User: The target is a cyclophilin-like domain-containing protein from an unclassified Actinobaculum, possibly just one domain of it: MRQIKIVVNGEELSATLADNSSAQALAELLADGPITVEMEDYSGFEKVGDLGVTLPRNDTQISTEPGDLILYQGSNFVIYYGTNSWSLTRLGTIDDVSTQELQRILGTGAVTVELSLAQG

The starting binder is a nanobody, numbered sequentially along its chain: QVQLVESGGGLVQAEGSLRLSCLVSGDTFDLGLLGWYRQAPGKQREFVARIYRTGKTNYADSVRGRFTISKDNSKKTLYLQMGSLQPEDTAVYYCRLLYIETYWGQGTQVTVSS

Modelled complex:
Amino acid sequence: MRQIKIVVNGEELSATLADNSSAQALAELLADGPITVEMEDYSGFEKVGDLGVTLPRNDTQISTEPGDLILYQGSNFVIYYGTNSWSLTRLGTIDDVSTQELQRILGTGAVTVELSLAQG
Amino acid sequence: QVQLVESGGGLVQAEGSLRLSCLVSGDTFDLGLLGWYRQAPGKQREFVARIYRTGKTNYADSVRGRFTISKDNSKKTLYLQMGSLQPEDTAVYYCRLLYIETYWGQGTQVTVSS
């Protein structure tokens, strides 16, 4: 399982990528360098931002949990800090973080998130 | 049907400049992630530069400051301006469009002589 690093508000989070073609495509892009995503709150349970690229979709009916990383409609990168049930593509999950800590790190309002492959 | 056609390659002396073009057919140019990759003899293809749908760019460390990627949406054309060329930049250069799937051009040869 490949791991990625997420940097937001000066904090570093680790996440484990899912085993699907969507997550693989993201990992391949990150192998060429980091990706920065401008994200905003949506509906009170998620941060959403335009990835700037459209990846393969693997939509299935899922219920999200805090820490889930989602590809929505092929091009929106989503970090969940709440729950939702919808037809979504799972990209991965943030490791070892409580819901309260995740919400503290993400904060309210717009954030800039940097994604990169985890080093060794 | 997406097709990518590179042009502008050739022989250039070290420290010289060259501009590559990639004409993209079809309707996905404005939607895709566009990039340049290169492959030198006996090596694996490597990333050079990319430009996102939003206009944001990324560069490989080996070309940062010397190469500039750009695009013209009205002409459906991706560009790579290459400056301060060195013999190590000798390669076949490929343009790439990623929109759900990846599409590659056939490549254009760049040869930098000392």
């Amino acid at each position: 399982m490949r791991q990625i690093k997420i940097v937001v508000n000066g904090e570093e989070l680790s996440a484990t990528l899912a085993d699907n073609s969507s997550a693989q495509a993201l990992a391949e892009l990150l192998a060429d360098g980091p990706i920065t995503v401008e994200m905003e709150d949506y509906s009170g349970f998620e941060k959403v931002g335009d990835l700037g690229v459209t990846l393969p979709r693997n939509d299935t009916q899922i219920s999200t949990e805090p820490g889930d990383l989602i590809l929505y409609q092929g091009s929106n990168f989503v970090i969940y800090y709440g729950t939702n049930s919808w037809s979504l593509t799972r990209l991965g999950t943030i490791d070892d973080v409580s819901t309260q800590e995740l919400q503290r790190i993400l904060g309210t309002g717009a954030v800039t998130v940097e994604l990169s492959l985890a080093q060794g | 049907q997406v097709q990518l056609v590179e042009s502008g390659g050739g022989l250039v002396q070290a420290e010289g400049s060259l501009r590559l073009s990639c004409l993209v057919s079809g309707d996905t140019f404005d939607l895709g992630l566009l990039g340049w990759y290169r492959q030198a003899p006996g090596k694996q293809r490597e990333f050079v530069a990319r430009i996102y749908r939003t206009g944001k760019t990324n560069y490989a460390d080996s070309v940062r400051g010397r190469f500039t990627i750009s695009k013209d949406n009205s002409k459906k054309t991706l560009y790579l301006q290459m400056g301060s060329l060195q013999p190590e930049d000798t390669a076949v250069y490929y343009c790439r469009l990623l929109y759900i799937e990846t599409y590659w051009g056939q490549g254009t040869q760049v040869t930098v002589s000392s």

Where do they meet?

Advisor: The nanobody covers the target's L29 to T36, running from helix to strand, and D50 to P56, mostly loop. All structures and binding outcomes here are computed, with no experiment behind them. Each round mutates the reference, the best binder so far.

User: Round 1 makes L33F in CDR1, with L98N and I100V in CDR3. Both leucines rest on the target's L29 and V53, and I100 hydrogen-bonds backbone to backbone with its T54. What happens?

Advisor: The combination is predicted to be highly damaging, and no reliable pose emerges. A bulky ring and a polar amide may fit that hydrophobic patch poorly, though simultaneous mutations cannot be judged separately.

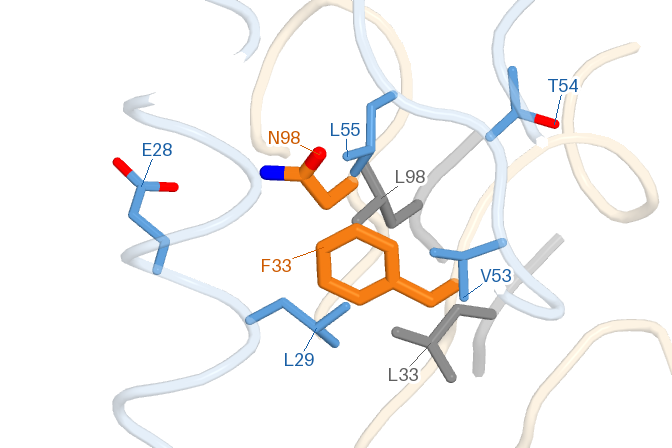
L33F and L98N near target L29 and V53, with old side chains gray, new ones orange and target residues blue. Here and below, any dashes link polar atoms that lie close in one sampled model; the text counts only contacts that most of the models share.

User: Round 2 tries K56T in CDR2, Y99S and I100L. K56 hydrogen-bonds to the target's T36 backbone, while Y99 and I100 meet its T54.

Advisor: Binding is far less likely, by the model, and the placement is uncertain. Threonine and serine may be too short to preserve those contacts.

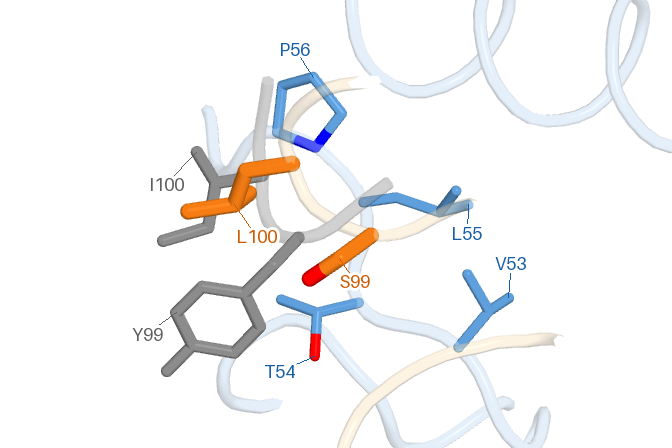
I100L and Y99S beside target T54, L55 and P56.

User: Round 3 combines L33P, Y99W and I100N, at positions touching the target's L29, V53 and T54.

Advisor: These are predicted to be strongly deleterious, leaving no dependable complex. Proline restricts the backbone and could distort CDR1.

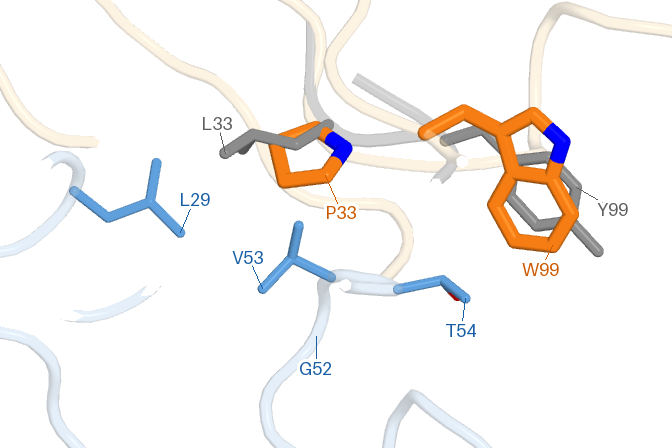
L33P and Y99W overlaid on the reference pose, near target L29 and T54.

User: What about Y52T, R53L and T54F, all in CDR2, for round 4? Y52 lies against the target's G52. R53 does too, adding a backbone hydrogen bond there and a salt bridge to its D50. The binder's T54 only grazes both.

Advisor: The model makes this variant much less likely to bind and cannot place it firmly. Leucine offers the target's D50 neither charge nor a side-chain hydrogen bond, which may contribute.

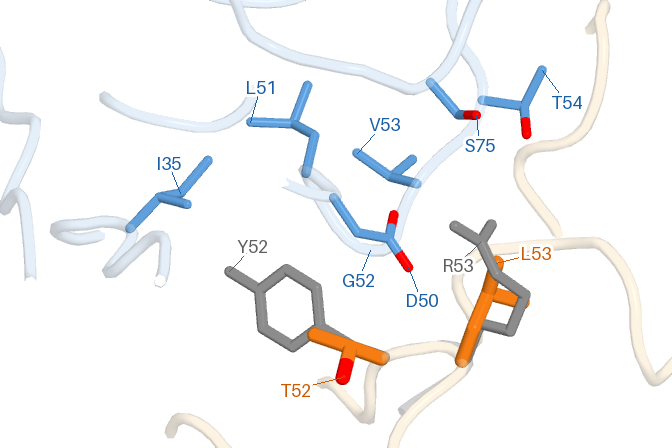
R53L and Y52T overlaid on the reference pose, near target D50 and G52.

User: Round 5 brings R50Y in CDR2, R53S and L98M. R50 hydrogen-bonds to the target's backbone at L29 and G33, R53 pairs with its D50, and L98 touches its L29 and V53.

Advisor: The set is predicted to be severely damaging, with no clear pose. Arginine can donate hydrogen bonds to several carbonyls at once, an arrangement tyrosine probably cannot copy.

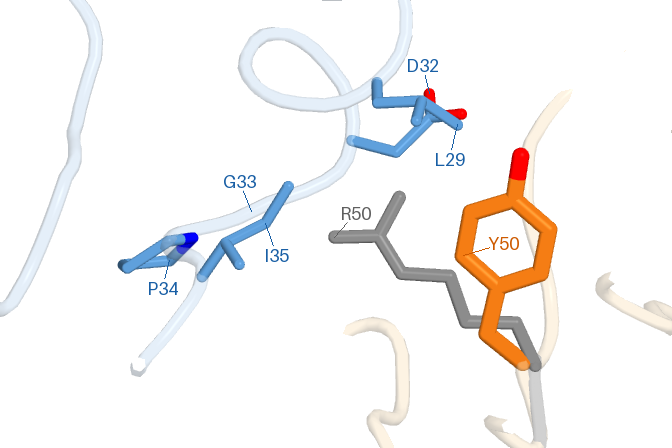
R50Y overlaid on the reference pose, near target L29 and G33.

User: Round 6 has L33Y, R53T and Y99E, where the old residues contact the target's L29 and V53, D50 and G52, and T54, respectively.

Advisor: Binding becomes far less likely, by the model, and the geometry is unresolved. Removing a positive charge and adding a negative one may suit this acidic target badly.

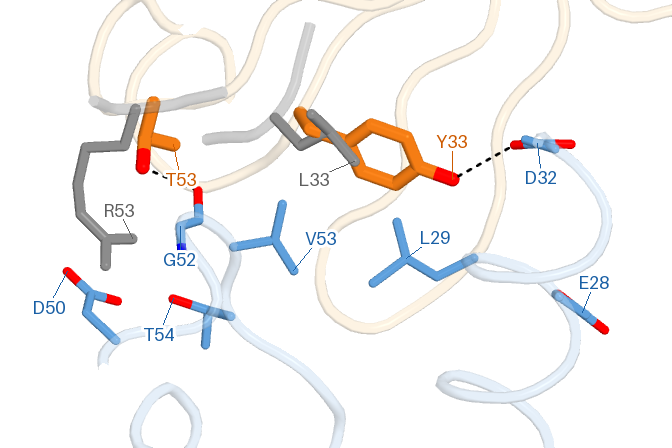
L33Y and R53T with target L29, D50 and V53.

User: In round 7 it's L31I, L33F and R53Q. L31, in CDR1, brushes the target's T54, L33 sits on its L29 and V53, and R53 bridges to its D50.

Advisor: The effect is predicted to be heavily deleterious, without a trustworthy pose. L31I is conservative, so crowding at 33 or the lost charge seems more suspect.

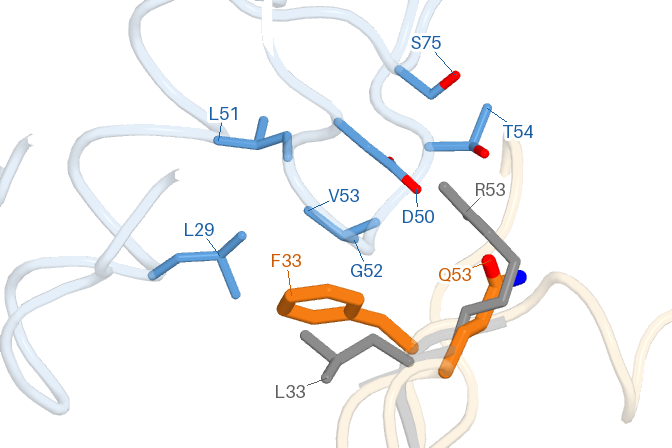
R53Q and L33F overlaid on the reference pose, near target L29 and D50.

User: Round 8 makes R50M, Y52N and L98P. R50 bonds to the target's backbone, Y52 covers its G52, and L98 meets its L29 and V53.

Advisor: This design is much less likely to bind, by the model, and finds no settled position. Methionine cannot supply arginine's hydrogen bonds, and proline may bend CDR3.

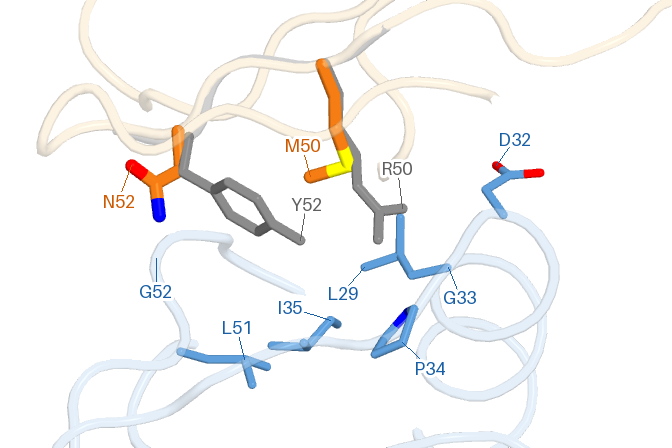
R50M and Y52N overlaid on the reference pose, near target L29, G33 and G52.

User: And L31V, L33F and L98E in round 9? L31 skims the target's T54, and the other two share its L29 and V53.

Advisor: They are predicted to be very damaging, with no convincing pose. Burying glutamate against hydrophobic side chains would plausibly be costly.

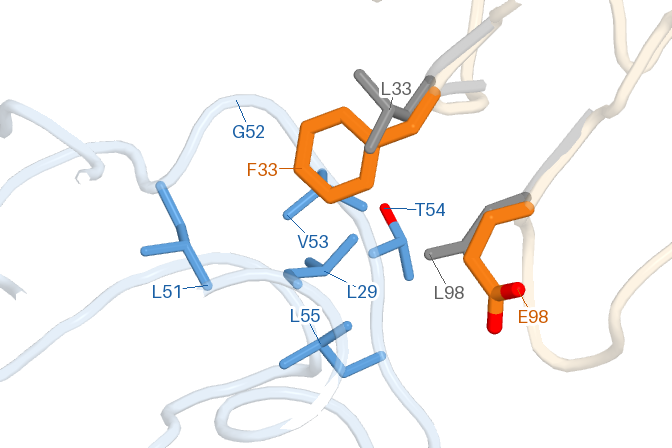
L98E and L33F overlaid on the reference pose, near target L29 and V53.

User: Round 10 tests Y52L, R53Q and I100L, which currently engage the target's G52, D50 and T54.

Advisor: The model finds binding far less likely and gives no firm arrangement. Glutamine forfeits the salt bridge, but the starting contacts do little to explain so large a drop.

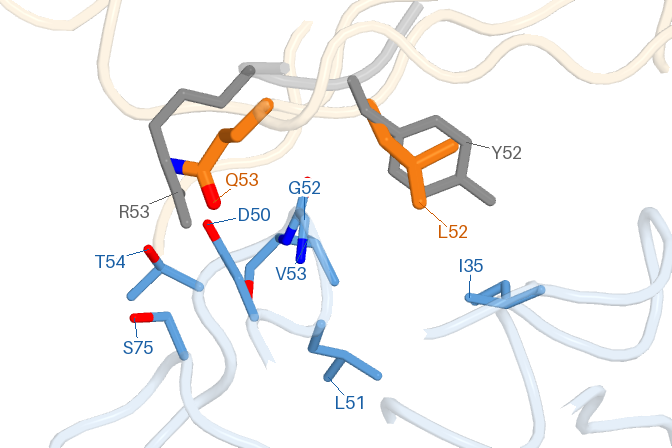
R53Q and Y52L around target D50, G52 and V53.

User: Round 11 introduces R53W, L98F and Y99I. The originals touch the target's D50 and G52, L29 and V53, and T54, respectively.

Advisor: Together they are predicted to be sharply deleterious, and the pose is doubtful. Tryptophan may fit awkwardly by the target's D50, or isoleucine may cover its T54 less well.

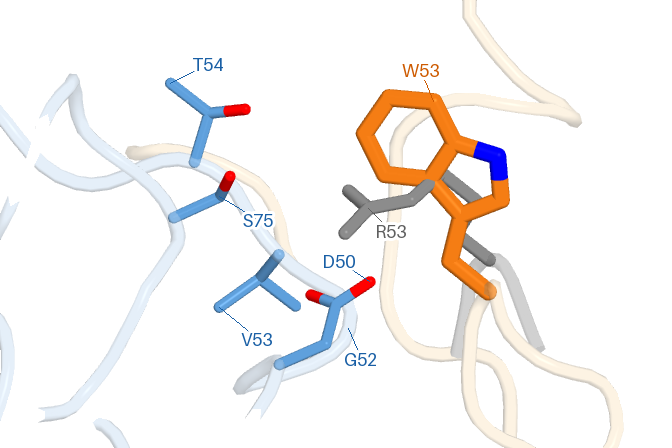
R53W beside target D50 and G52.

User: Round 12 uses L31Q, R50M and T54S. The binder's L31 and T54 hardly reach the target, while R50 bonds to its L29 and G33 backbone.

Advisor: The variant is far less likely to bind, by the model, with no credible pose. Since the other two positions are peripheral, losing R50's hydrogen bonds is the likeliest cause.

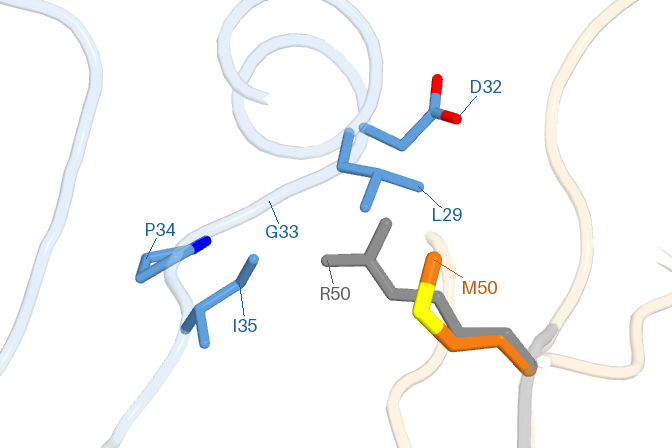
R50M overlaid on the reference pose, near target L29 and G33.

User: Round 13 makes Y52I, R53Y and K56Q. Y52 and R53 lie on the target's G52, R53 pairs with its D50, and K56 bonds to its T36 backbone.

Advisor: This combination is predicted to be advantageous and becomes the reference. I52 nestles against the target's I35, G52 and V53. Y53 hydrogen-bonds to its D50, keeps the backbone bond to G52 and reaches V53. Q56 retains the T36 bond and also leans on I35 and T36.

R50 gains contact with the target's L29, D32 and I35, although L33 leaves its L29, and L98 loses both L29 and V53. Fuller CDR2 packing with the hydrogen bonds preserved may explain the gain, but no single mutation can be credited.

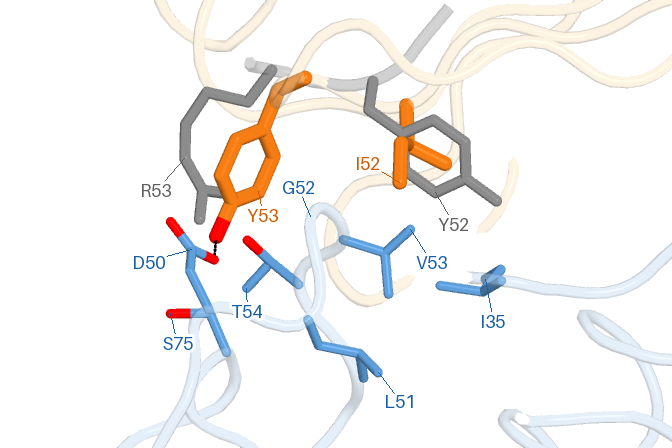
R53Y and Y52I with target I35, D50, G52 and V53.

User: From that reference, round 14 tries R96G, L98I and Y99V in CDR3. R96 grazes the target's D32, L98 now just brushes its T54 and L55, and Y99 rests on its T54.

Advisor: The trio is predicted to be highly damaging, and no pose is reliable. Glycine may loosen CDR3, while valine offers much less surface than tyrosine.

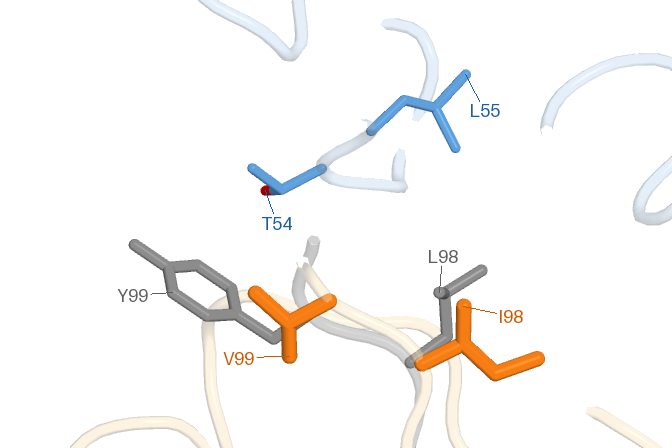
L98I and Y99V overlaid on the reference pose, near target T54 and L55.

User: Round 15 has R50K, Q56R and Y99N. R50 bonds to the target's L29 and G33 backbone, Q56 meets its I35 and T36, and Y99 its T54.

Advisor: By the model, binding is much less likely, with the placement unclear. Lysine keeps the charge but lacks arginine's flat, branched tip, so shape may matter at 50.

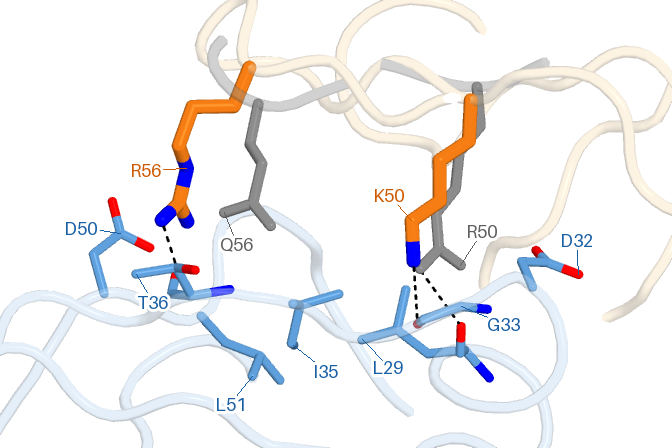
R50K and Q56R near target L29, G33 and T36.

User: Round 16 combines L33F, Y53V and L98T. L33 touches the target's V53, Y53 bonds to its D50 and G52, and L98 skims its T54 and L55.

Advisor: The result is predicted to be strongly deleterious, again without a dependable pose. Valine cannot hydrogen-bond to the target's D50, and phenylalanine may crowd position 33.

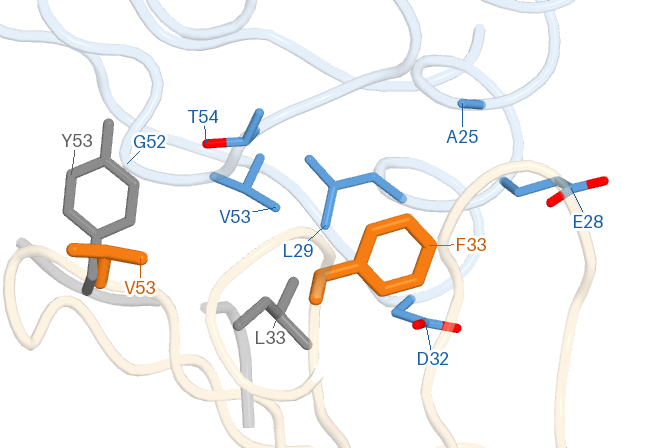
Y53V and L33F near target L29, G52 and V53.

User: Round 17 makes Y53R, T57I and L98Y. Y53 hydrogen-bonds to the target's D50, T57 in CDR2 has no lasting contact, and L98 is only lightly against the target's T54 and L55.

Advisor: These mutations are predicted to be beneficial, and all three pass into the reference. R53 restores the salt bridge to the target's D50, Y98 lies against its L29 and L55, and I57 has no lasting contact either. L33 regains the target's L29 and R96 forms a salt bridge with its D32, while R50 loses packing against L29 and I35, and I52 against I35.

The larger ring at 98 may fill space that leucine leaves open, but its share cannot be separated from that of the other mutations.

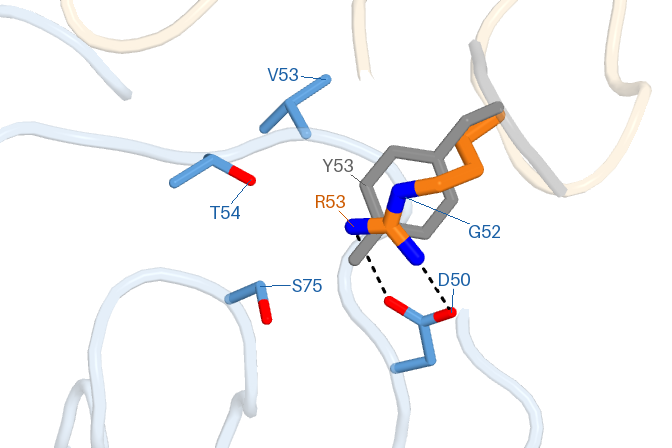
Y53R with target D50, G52 and V53.

User: Round 18 then tries L31S, N58D and R96K. L31 brushes the target's T54, N58 in CDR2 touches its G33 and bonds to its P34 backbone, and R96 pairs with its D32.

Advisor: The set is predicted to be neutral, so the reference stays. S31 makes no steady contact, D58 only grazes the target's P34, and K96 its L29 and D32. I52 trades the target's V53 for I35, L33 loses L29, and Q56 loses packing on T36. The contacts don't explain the even result, though it suggests the N58 and R96 interactions are dispensable.

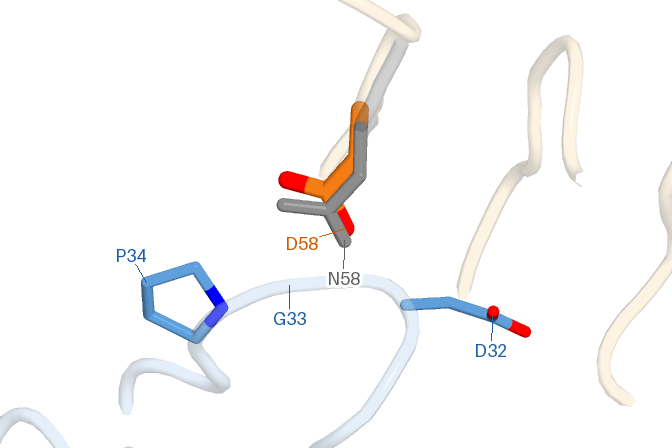
N58D beside target D32, G33 and P34.

User: Round 19 makes L33Y, R53E and Y98T. L33 contacts the target's L29 and V53, R53 its D50, and Y98 its L29 and L55.

Advisor: This is predicted to be severely damaging, with no secure pose. Glutamate would probably repel the target's D50, and threonine gives up the ring's broad surface.

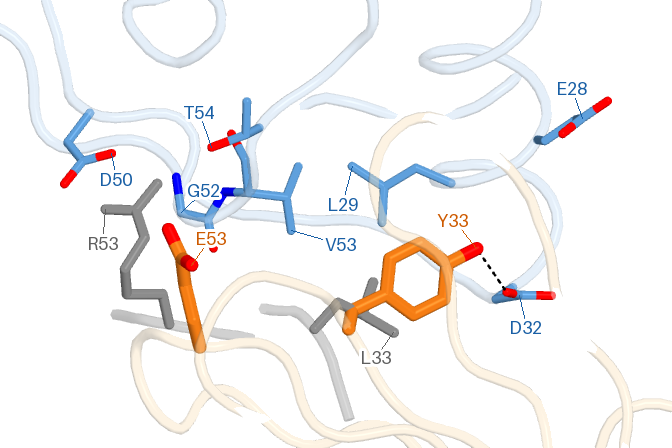
R53E and L33Y near target L29, D50 and V53.

User: Which design comes out best, and what does this target want?

Advisor: The round 17 design, carrying Y52I, K56Q, T57I and L98Y, with R53 restored. By the model it is far more likely to bind than the start, and its interface is confidently predicted: QVQLVESGGGLVQAEGSLRLSCLVSGDTFDLGLLGWYRQAPGKQREFVARIIRTGQINYADSVRGRFTISKDNSKKTLYLQMGSLQPEDTAVYYCRLYYIETYWGQGTQVTVSS

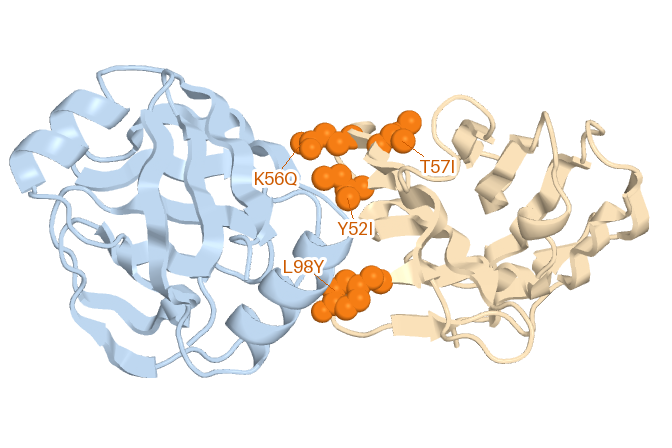
The final complex, with the target pale blue, the binder pale orange and side chains that differ from the start as orange spheres.

The predictions favor hydrophobic cover for the target's L29, V53 and L55, supplied by the binder's L33, I52 and Y98. Around that, they favor hydrogen-bond donors: R50 for the target's L29 and G33 backbone, Q56 for its T36 backbone, and arginine at 53 for its D50, with tyrosine a workable alternative. The binder's Y99 and I100 hold the target's T54, through side chain and backbone respectively. Framework residues Y37 and F47, never varied, meet the target's D32. Binder positions 31, 58 and 96 appear to allow some change.

The predictions argue against replacing R50 or Y99, putting rings or proline at 33, and using short, aliphatic or acidic side chains at 53. Each of those appears only alongside other mutations, so these cautions remain inferences.